The target was the ribosomal protein S18 acetylase RimI-like enzyme from Pseudomonadota.

Target sequence: MTVRRLLPADAEAYRALMLEGYTRHPDAFTSTAAEREALPLSWWQKRLDASPTADQVVFGAFEGDALVGAAGLQFQAREKARHKADLFGMYVAPSARGGGHGQKLVDVLLDEAAAREGVRIVQLTVTEGNAAAQTLYERCGFKPFGVEPYAVALGDAYLSKVHMWCAVAALD

Starting antibody Fv, numbered sequentially along each chain: VH: QVQLVQSGAEVKKPGASVKVSCKAFGYTFTKYAMHWVRQAPGQGLEWVGWIGALRGITNYAQKFQGRVTMTRDTSISTAYMELSRLRSDDTAVYYCARGRTASPFQNALAYWGQGTMVTVSS VL: DIQMTQSPSSVSASVGDRVTIACRASQSINNFLNWYQQRPGKAPQLLIYAASNLQSGVPSRFSGSGSGTDFTLTINSLQPEDFATYYCQQSFTLTLTFGGGTKLEIK

Predicted structure:
Amino acid sequence: MTVRRLLPADAEAYRALMLEGYTRHPDAFTSTAAEREALPLSWWQKRLDASPTADQVVFGAFEGDALVGAAGLQFQAREKARHKADLFGMYVAPSARGGGHGQKLVDVLLDEAAAREGVRIVQLTVTEGNAAAQTLYERCGFKPFGVEPYAVALGDAYLSKVHMWCAVAALD
Amino acid sequence: QVQLVQSGAEVKKPGASVKVSCKAFGYTFTKYAMHWVRQAPGQGLEWVGWIGALRGITNYAQKFQGRVTMTRDTSISTAYMELSRLRSDDTAVYYCARGRTASPFQNALAYWGQGTMVTVSS
Amino acid sequence: DIQMTQSPSSVSASVGDRVTIACRASQSINNFLNWYQQRPGKAPQLLIYAASNLQSGVPSRFSGSGSGTDFTLTINSLQPEDFATYYCQQSFTLTLTFGGGTKLEIK
């Protein structure tokens, strides 16, 4: 297993992986496969911008040359919120599950957040009832702090999200 | 002013363990990963692994997986590398090294300790 | 893991010469390639990071180039203190790997 930051050259593989994720797990993502499929390759390339100060960073997990998992951080630009980052877009392909890829991706993202100047906490959301994902995040040090009702529409139903946070700096 | 000071030379027998320390000065210890690199006499550099900054997450070269343990004590700004089940081909100088930037990823090793000679002889 | 192959394994040259050392990665590593100098009995010193950027304090006679799989370290106008072994190293992935080294001997 190899983990690294994704770059604009990875955009086609990243797009393919994430569209698979949106299709397989519509309850886990706020975006639909159709919405994201319609976006040009340049949109995906911009999400993977290589600047050290880019607003987003995405890490990929690889088995050989195959991209099998991804997760990202969104940094907050607004002055009063710049101490926060959001973990987003976590997906591991079924063929690679049970290999520790999800844990490794979260761990490297927390380390990257801790290295970013001024960042003190990371937040994320997970669909209520997704016990596997919530257990993974709790093992990485995340704690729940709220439940957002009516967070995602799925067909005729609405799903709640659990909001979680983790410190990446001393809070004393 | 960044300085990495390592523990002294060690002589060990095959089958034993060794624990090398690396004390850091001149920077915020928990913001940076610590790498370990070894060099057998007359040979090239070989990366052993790294231990992450605040969270203590470790990543080892496949060759050392199962024999190496990296730890740190943030209260004294010290990183450790322990290598077990020593063999004669583990005889090497062991270096600690810190990255040029705080990120543990996609980084270059800008600061190096003086090295610790570990000799494994029967 | 990504294998790094350096060539030549050794080179002899005279003061004032231009020397070129090659490094090849087993897969694309974009520009995440670093170069180190190691003098006998000393710890390695970083020369070049991200393929082409000189580390602070490194003389301008050193330069790096390349991207993808093929990289080059060039020393223009070789000096006596450049007698050393040179290593490339990829930092593209979580696990780092070094090249085998190139020993530069000054005639």

All structures and changes in binding described here were predicted, not measured.

With heavy R55S/I57L applied to the starting design, binding was predicted to weaken greatly. In CDR-H2, heavy R55 had formed a salt bridge with target D107, touched L110 and hydrogen-bonded to the C140 backbone, while heavy I57 lay against target D107. The variant could not be placed reliably. Losing the arginine's charge and reach was a plausible cause, although the two mutations were not separated.

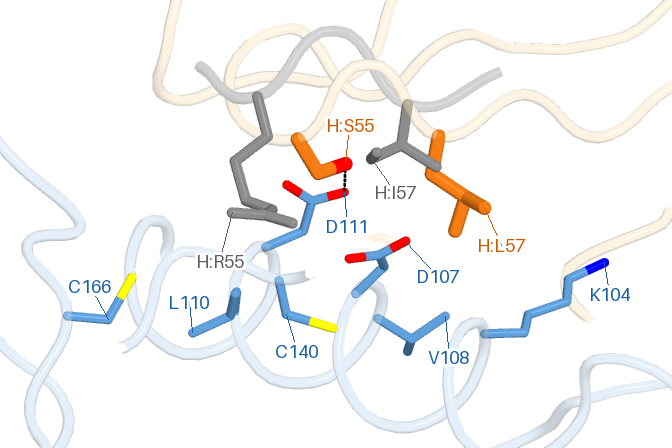
Heavy R55S/I57L near target D107, L110 and C140, with old side chains in gray, new ones in orange and target residues in blue. These views use one predicted model apiece and draw its polar contacts as dashes; the description keeps to bonds found in a majority of the models.

The heavy A33R variant was judged a far poorer predicted binder. The CDR-H1 alanine had made no consistent contact with the target, and the arginine gave no dependable model of the complex. The larger side chain may have been hard to accommodate in this design, but the contacts did not establish why.

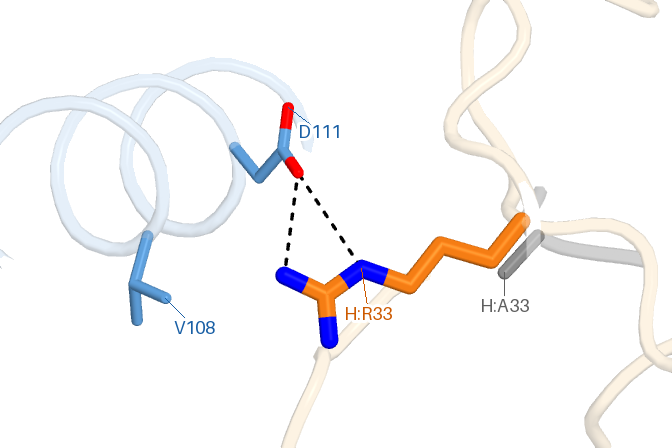
Heavy A33R beside target V108 and D111.

Heavy I57F/P104S appeared favorable to predicted binding and became the running best. Where the isoleucine had reached only target D107, heavy F57 spread its ring across D107, V108 and D111 on one helix. In CDR-H3, a marginally engaged proline gave way to heavy S104, whose backbone hydrogen-bonded to target E112, something proline cannot do without an amide hydrogen. Heavy L54 and R55 also gained backbone bonds to target D111, while heavy N59 lost its bond to target K104. Either mutation could have supplied the gain.

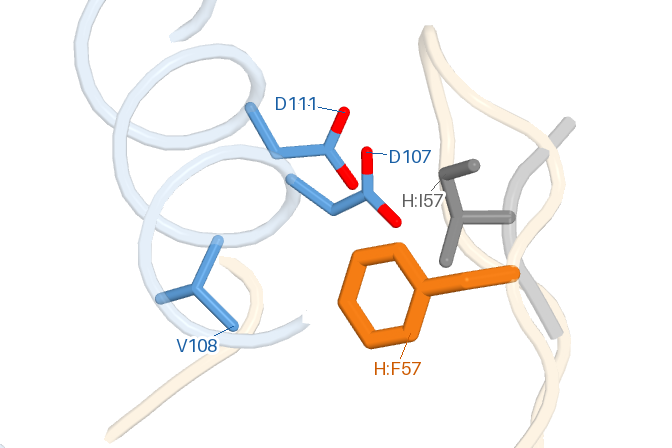
Heavy I57F with target D107, V108 and D111.

When heavy G52N and light F92W were added, binding was expected to fall sharply. Heavy G52 in CDR-H2 had just grazed target D111, and light F92 in CDR-L3 had rested on target R4 and L7. Both replacements added bulk, so crowding was possible, but no reliable complex emerged to confirm it.

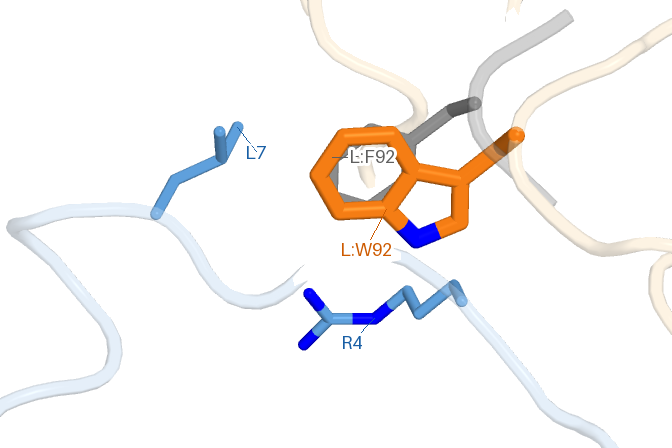
Light F92W with target R4 and L7.

For heavy L54A/S104G, the prediction was an equivalent binder, and the running best was kept. The CDR-H2 alanine gave up the leucine's contacts with target L110 and V168, yet both mutated positions retained their backbone hydrogen bonds, to target D111 and E112 respectively. Heavy R55 lost its salt bridge to target D107 as heavy N59 regained target K104. The backbone may have mattered more than these two side chains.

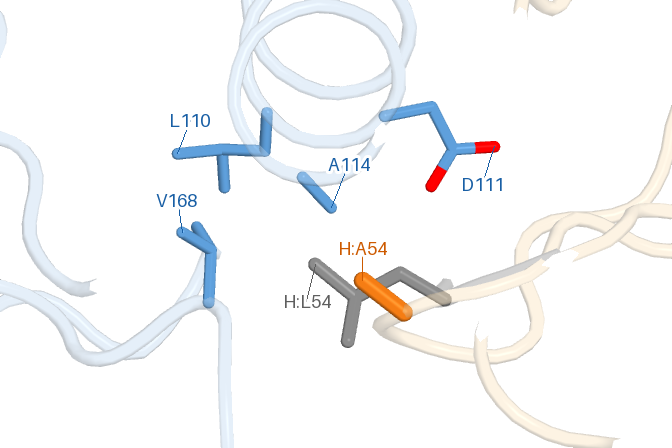
Heavy L54A among target L110, D111, A114 and V168.

Placed in the running best, heavy S103T/F105P seemed highly unfavorable to modelled binding. In CDR-H3, heavy S103 had hydrogen-bonded to target E112, and heavy F105 had contacted target V3, R4, F59, V108 and E112. No trustworthy arrangement was found for the variant. Proline removed a broad aromatic surface and may have distorted the loop, though the threonine could also have contributed.

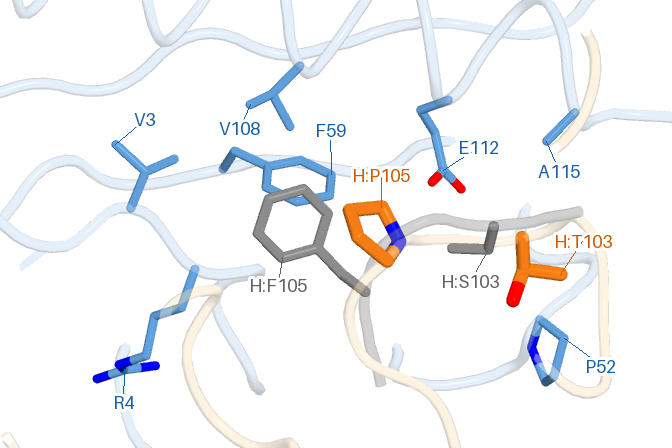
Heavy S103T/F105P with target V3, R4, F59, V108 and E112.

On introducing heavy A53R, binding was predicted to strengthen, and this variant became the running best. The CDR-H2 alanine had scarcely reached target D111. The arginine formed a salt bridge and a backbone hydrogen bond with that residue and lay along target A114 and A115. Heavy L54 and R55 lost their backbone bonds to target D111, whereas heavy W50 and S104 gained contacts with it and heavy N59 bonded to target K104. As the only mutation, the arginine accounted for the gain, probably by pairing a long cationic side chain with an acidic helix.

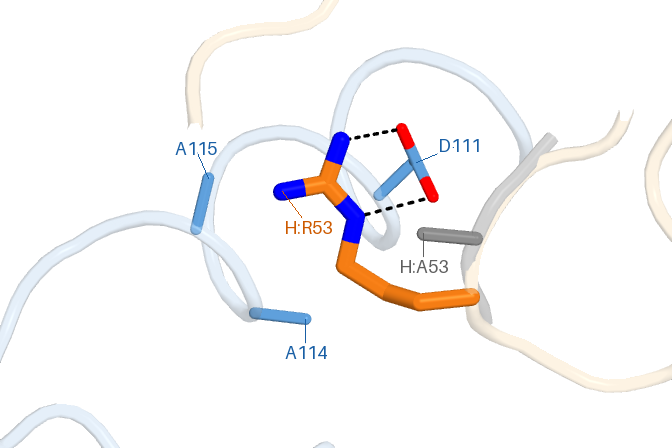
Heavy A53R with target D111, A114 and A115.

The variant combining heavy S104Y with light L94Y was rated a severely impaired binder in the prediction. Heavy Y104 exchanged the serine's bond to target D111 for a backbone bond to E112. In CDR-L3, light Y94 kept the backbone pairing with target V3 and gained a bond to E112, but no longer packed against V3. Contacts from heavy K31, R53 and F105 were also lost, suggesting that the added bulk shifted the interface.

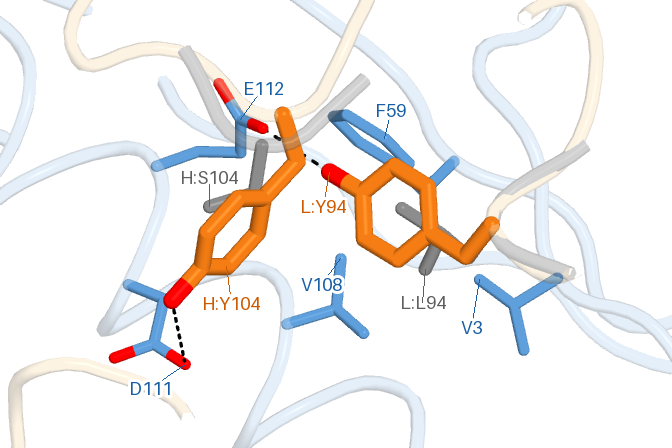
Heavy S104Y and light L94Y with target V3, V108, D111 and E112.

Heavy A102I/S104D appeared to be very detrimental to computed binding. In CDR-H3, heavy I102 touched target A115 just as the alanine had. Heavy D104, however, replaced a hydrogen bond to target D111 with a negative charge close to both D111 and E112, making repulsion the likelier explanation.

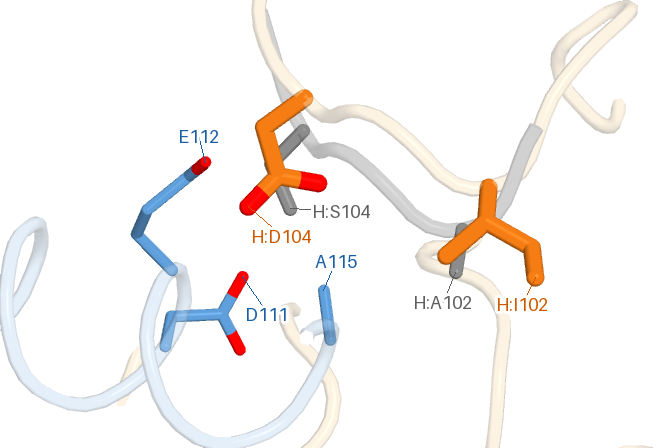
Heavy A102I/S104D with target D111, E112 and A115.

With heavy R55W/F105H in place, a large loss of binding was predicted. Heavy R55 had held a salt bridge to target D107 and hydrogen bonds to the R139 and C140 backbones, whereas the tryptophan found no stable partner. Heavy H105 preserved contact with target R5 and F59 and hydrogen-bonded to E112. The lost arginine contacts seemed the stronger suspect, without clearing the more polar histidine.

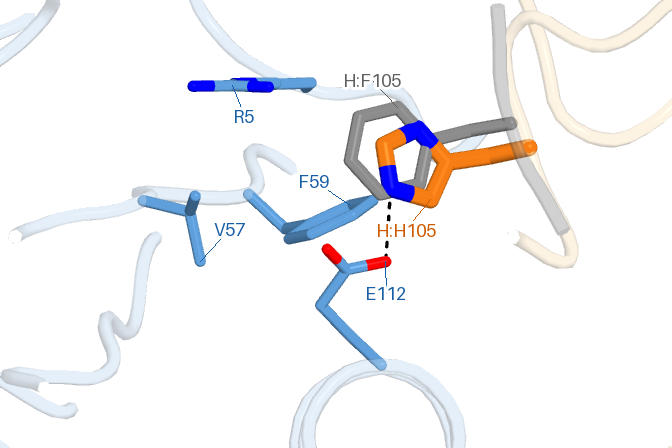
Heavy F105H with target R5, F59 and E112.

The computed verdict on heavy G52K/F105R was a much weaker binder, with no credible bound structure. Lysine put a long chain where glycine had skimmed target D111, and arginine replaced a ring that had lain against target R5, F59 and E112. Adding positive charge near the acidic helix was evidently not sufficient, perhaps because fit and aromatic packing also mattered.

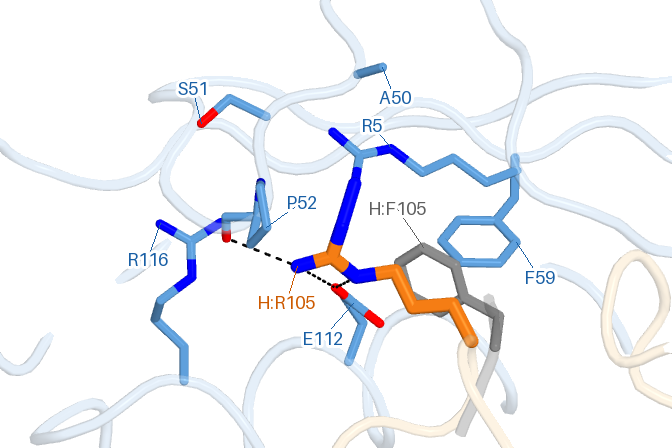
Heavy F105R with target R5, F59, E112 and R116.

In the running best, heavy A33R/L54F seemed to favor predicted binding, and both mutations were carried forward. Heavy R33 formed salt bridges with target D111 and E112, where alanine had made no lasting contact. Heavy F54 lay along target A167, V168, A169 and A170, in place of the leucine's contacts with L110, A114 and V168. Heavy S104 gained a bond to target E112, and heavy F57 moved off target K104 and V108 onto L110. Because heavy A33R alone had fared badly in the starting design, its fit here presumably depended on heavy F54, the mutations retained in between, or both.

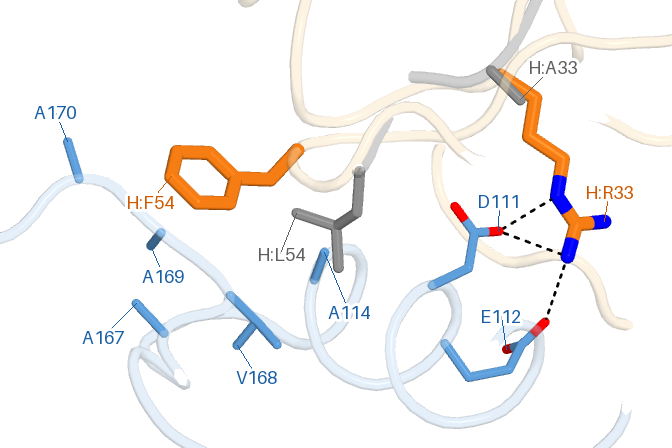
Heavy A33R/L54F with target D111, E112 and A167 to A170.

When heavy F57Y/A102R was applied, binding was expected to remain about the same, and the running best stood. Heavy Y57 kept target D107 but lost L110. Heavy R102, replacing an alanine that only brushed target A115, bonded to that residue's backbone and formed a salt bridge with target E117. The changes may have offset each other, or the new salt bridge may have added little.

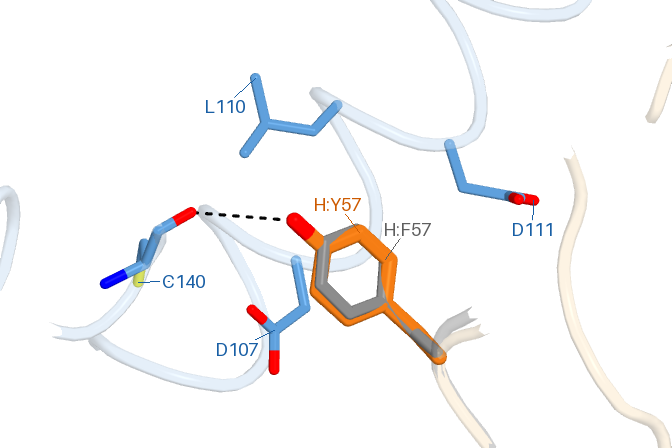
Heavy F57Y with target D107, L110 and D111.

The variant carrying heavy A102D and light L94K was classed as a far worse predicted binder and had no well-defined position on the target. Light L94 had sat against the hydrophobic target residues V3 and V108, a likely poor setting for lysine. The aspartate brought negative charge near target A115, on an already acidic helix. Either could have been responsible.

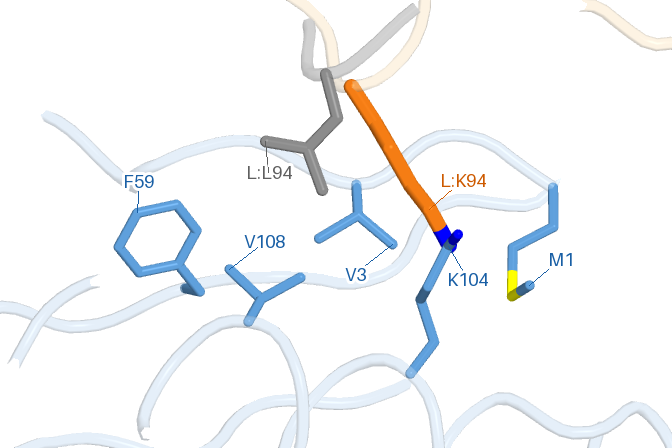
Light L94K, laid onto the earlier design's pose, with target V3, K104 and V108.

Heavy R33Y/N59R looked strongly unfavorable to predicted binding, and the complex could not be modelled with confidence. Tyrosine could not reproduce the salt bridges from heavy R33 to target D111 and E112. In CDR-H2, heavy N59 had hydrogen-bonded to target K104, which an arginine might instead repel.

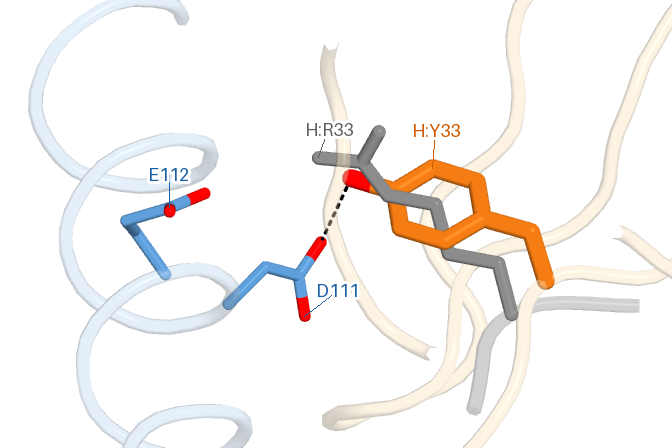
Heavy R33Y with target D111 and E112.

Once heavy W50K and light L94I were introduced, modelled binding dropped steeply. The CDR-H2 tryptophan had been only marginally in touch with target D111, and the lysine made no regular contact. Light I94 retained the leucine's contacts with target V3 and V108. These local contacts did not explain the result, although lost hydrogen bonds from heavy K31 and N59 suggested an indirect disturbance.

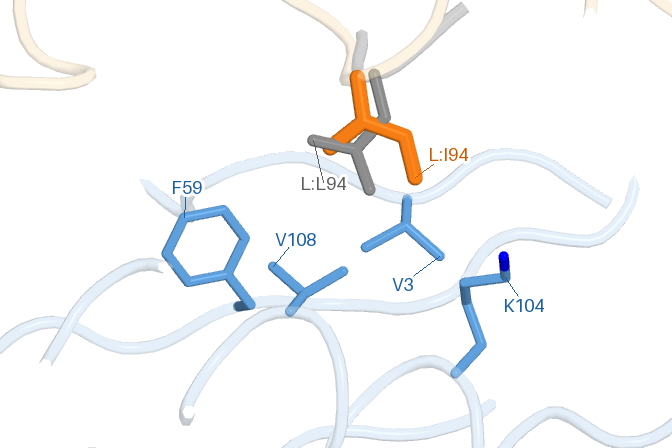
Light L94I with target V3, F59 and V108.

For heavy K31R/F57Y, the prediction was an impaired binder. In CDR-H1, heavy R31 moved the lysine's hydrogen bond from the backbone of target A114 to that of A115 and touched E117. Heavy Y57 kept target D107 but traded L110 for V108. Both variants with this tyrosine thus lost the L110 contact, though neither isolated its effect.

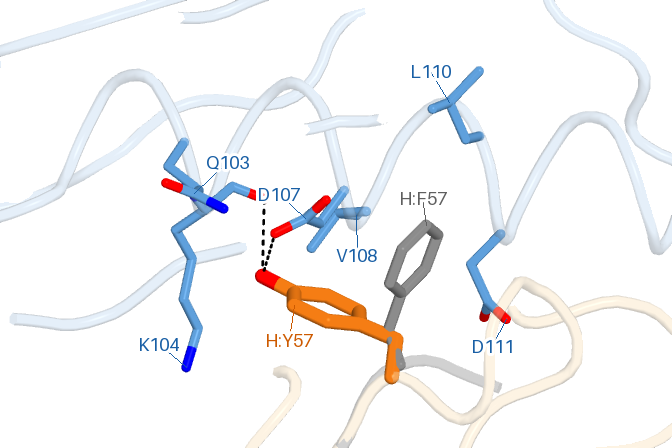
Heavy F57Y with target D107, V108 and L110.

The best design overall carried heavy A33R/A53R/L54F/I57F/P104S with an unchanged light chain. It was predicted to bind far better than the starting design, and its interface was modelled with confidence.

Final sequence: VH: QVQLVQSGAEVKKPGASVKVSCKAFGYTFTKYRMHWVRQAPGQGLEWVGWIGRFRGFTNYAQKFQGRVTMTRDTSISTAYMELSRLRSDDTAVYYCARGRTASSFQNALAYWGQGTMVTVSS VL: DIQMTQSPSSVSASVGDRVTIACRASQSINNFLNWYQQRPGKAPQLLIYAASNLQSGVPSRFSGSGSGTDFTLTINSLQPEDFATYYCQQSFTLTLTFGGGTKLEIK

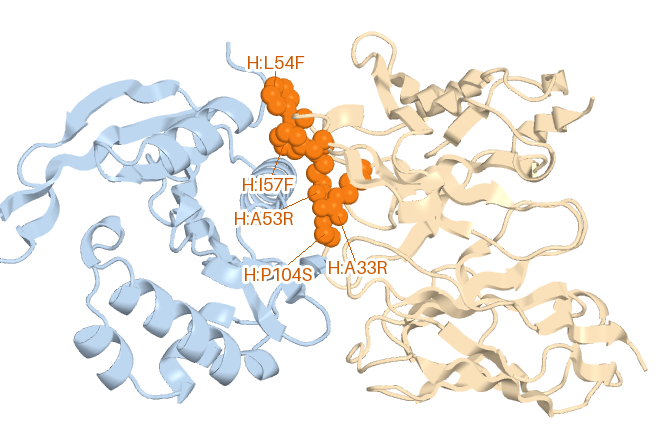
The whole final complex, with the target in pale blue, the binder in pale orange and side chains differing from the start as orange spheres.

Taken together, the predictions favored precisely placed positive charge against the target helix bearing D107, D111 and E112. Arginine at heavy 53 engaged target D111, and arginine at heavy 33 bridged D111 and E112, though it was tolerated only alongside other mutations. Heavy K31, R55 and N59 supplied hydrogen bonds, with heavy R55 finally reaching the backbones of target C140 and A167. Heavy 104 was best kept small and uncharged.

Around these polar contacts, the models favored hydrophobic packing: phenylalanine at heavy 54 against target A167 to A170, at heavy 57 against target D107 and L110, and at heavy 105 against target R5, A50 and P52. Light N30, F32, F92 and T93 covered the target's N-terminal segment, while light L94 paired with the backbone of target V3 and rested on V3 and V108.

The predictions disfavored acidic residues at heavy 102 or 104, larger residues at heavy 52, replacement of heavy W50, R55 or F105, and charge or aromatic bulk at light 94. Each of these cautions came from paired mutations, so the blame attached to any single position remained an inference.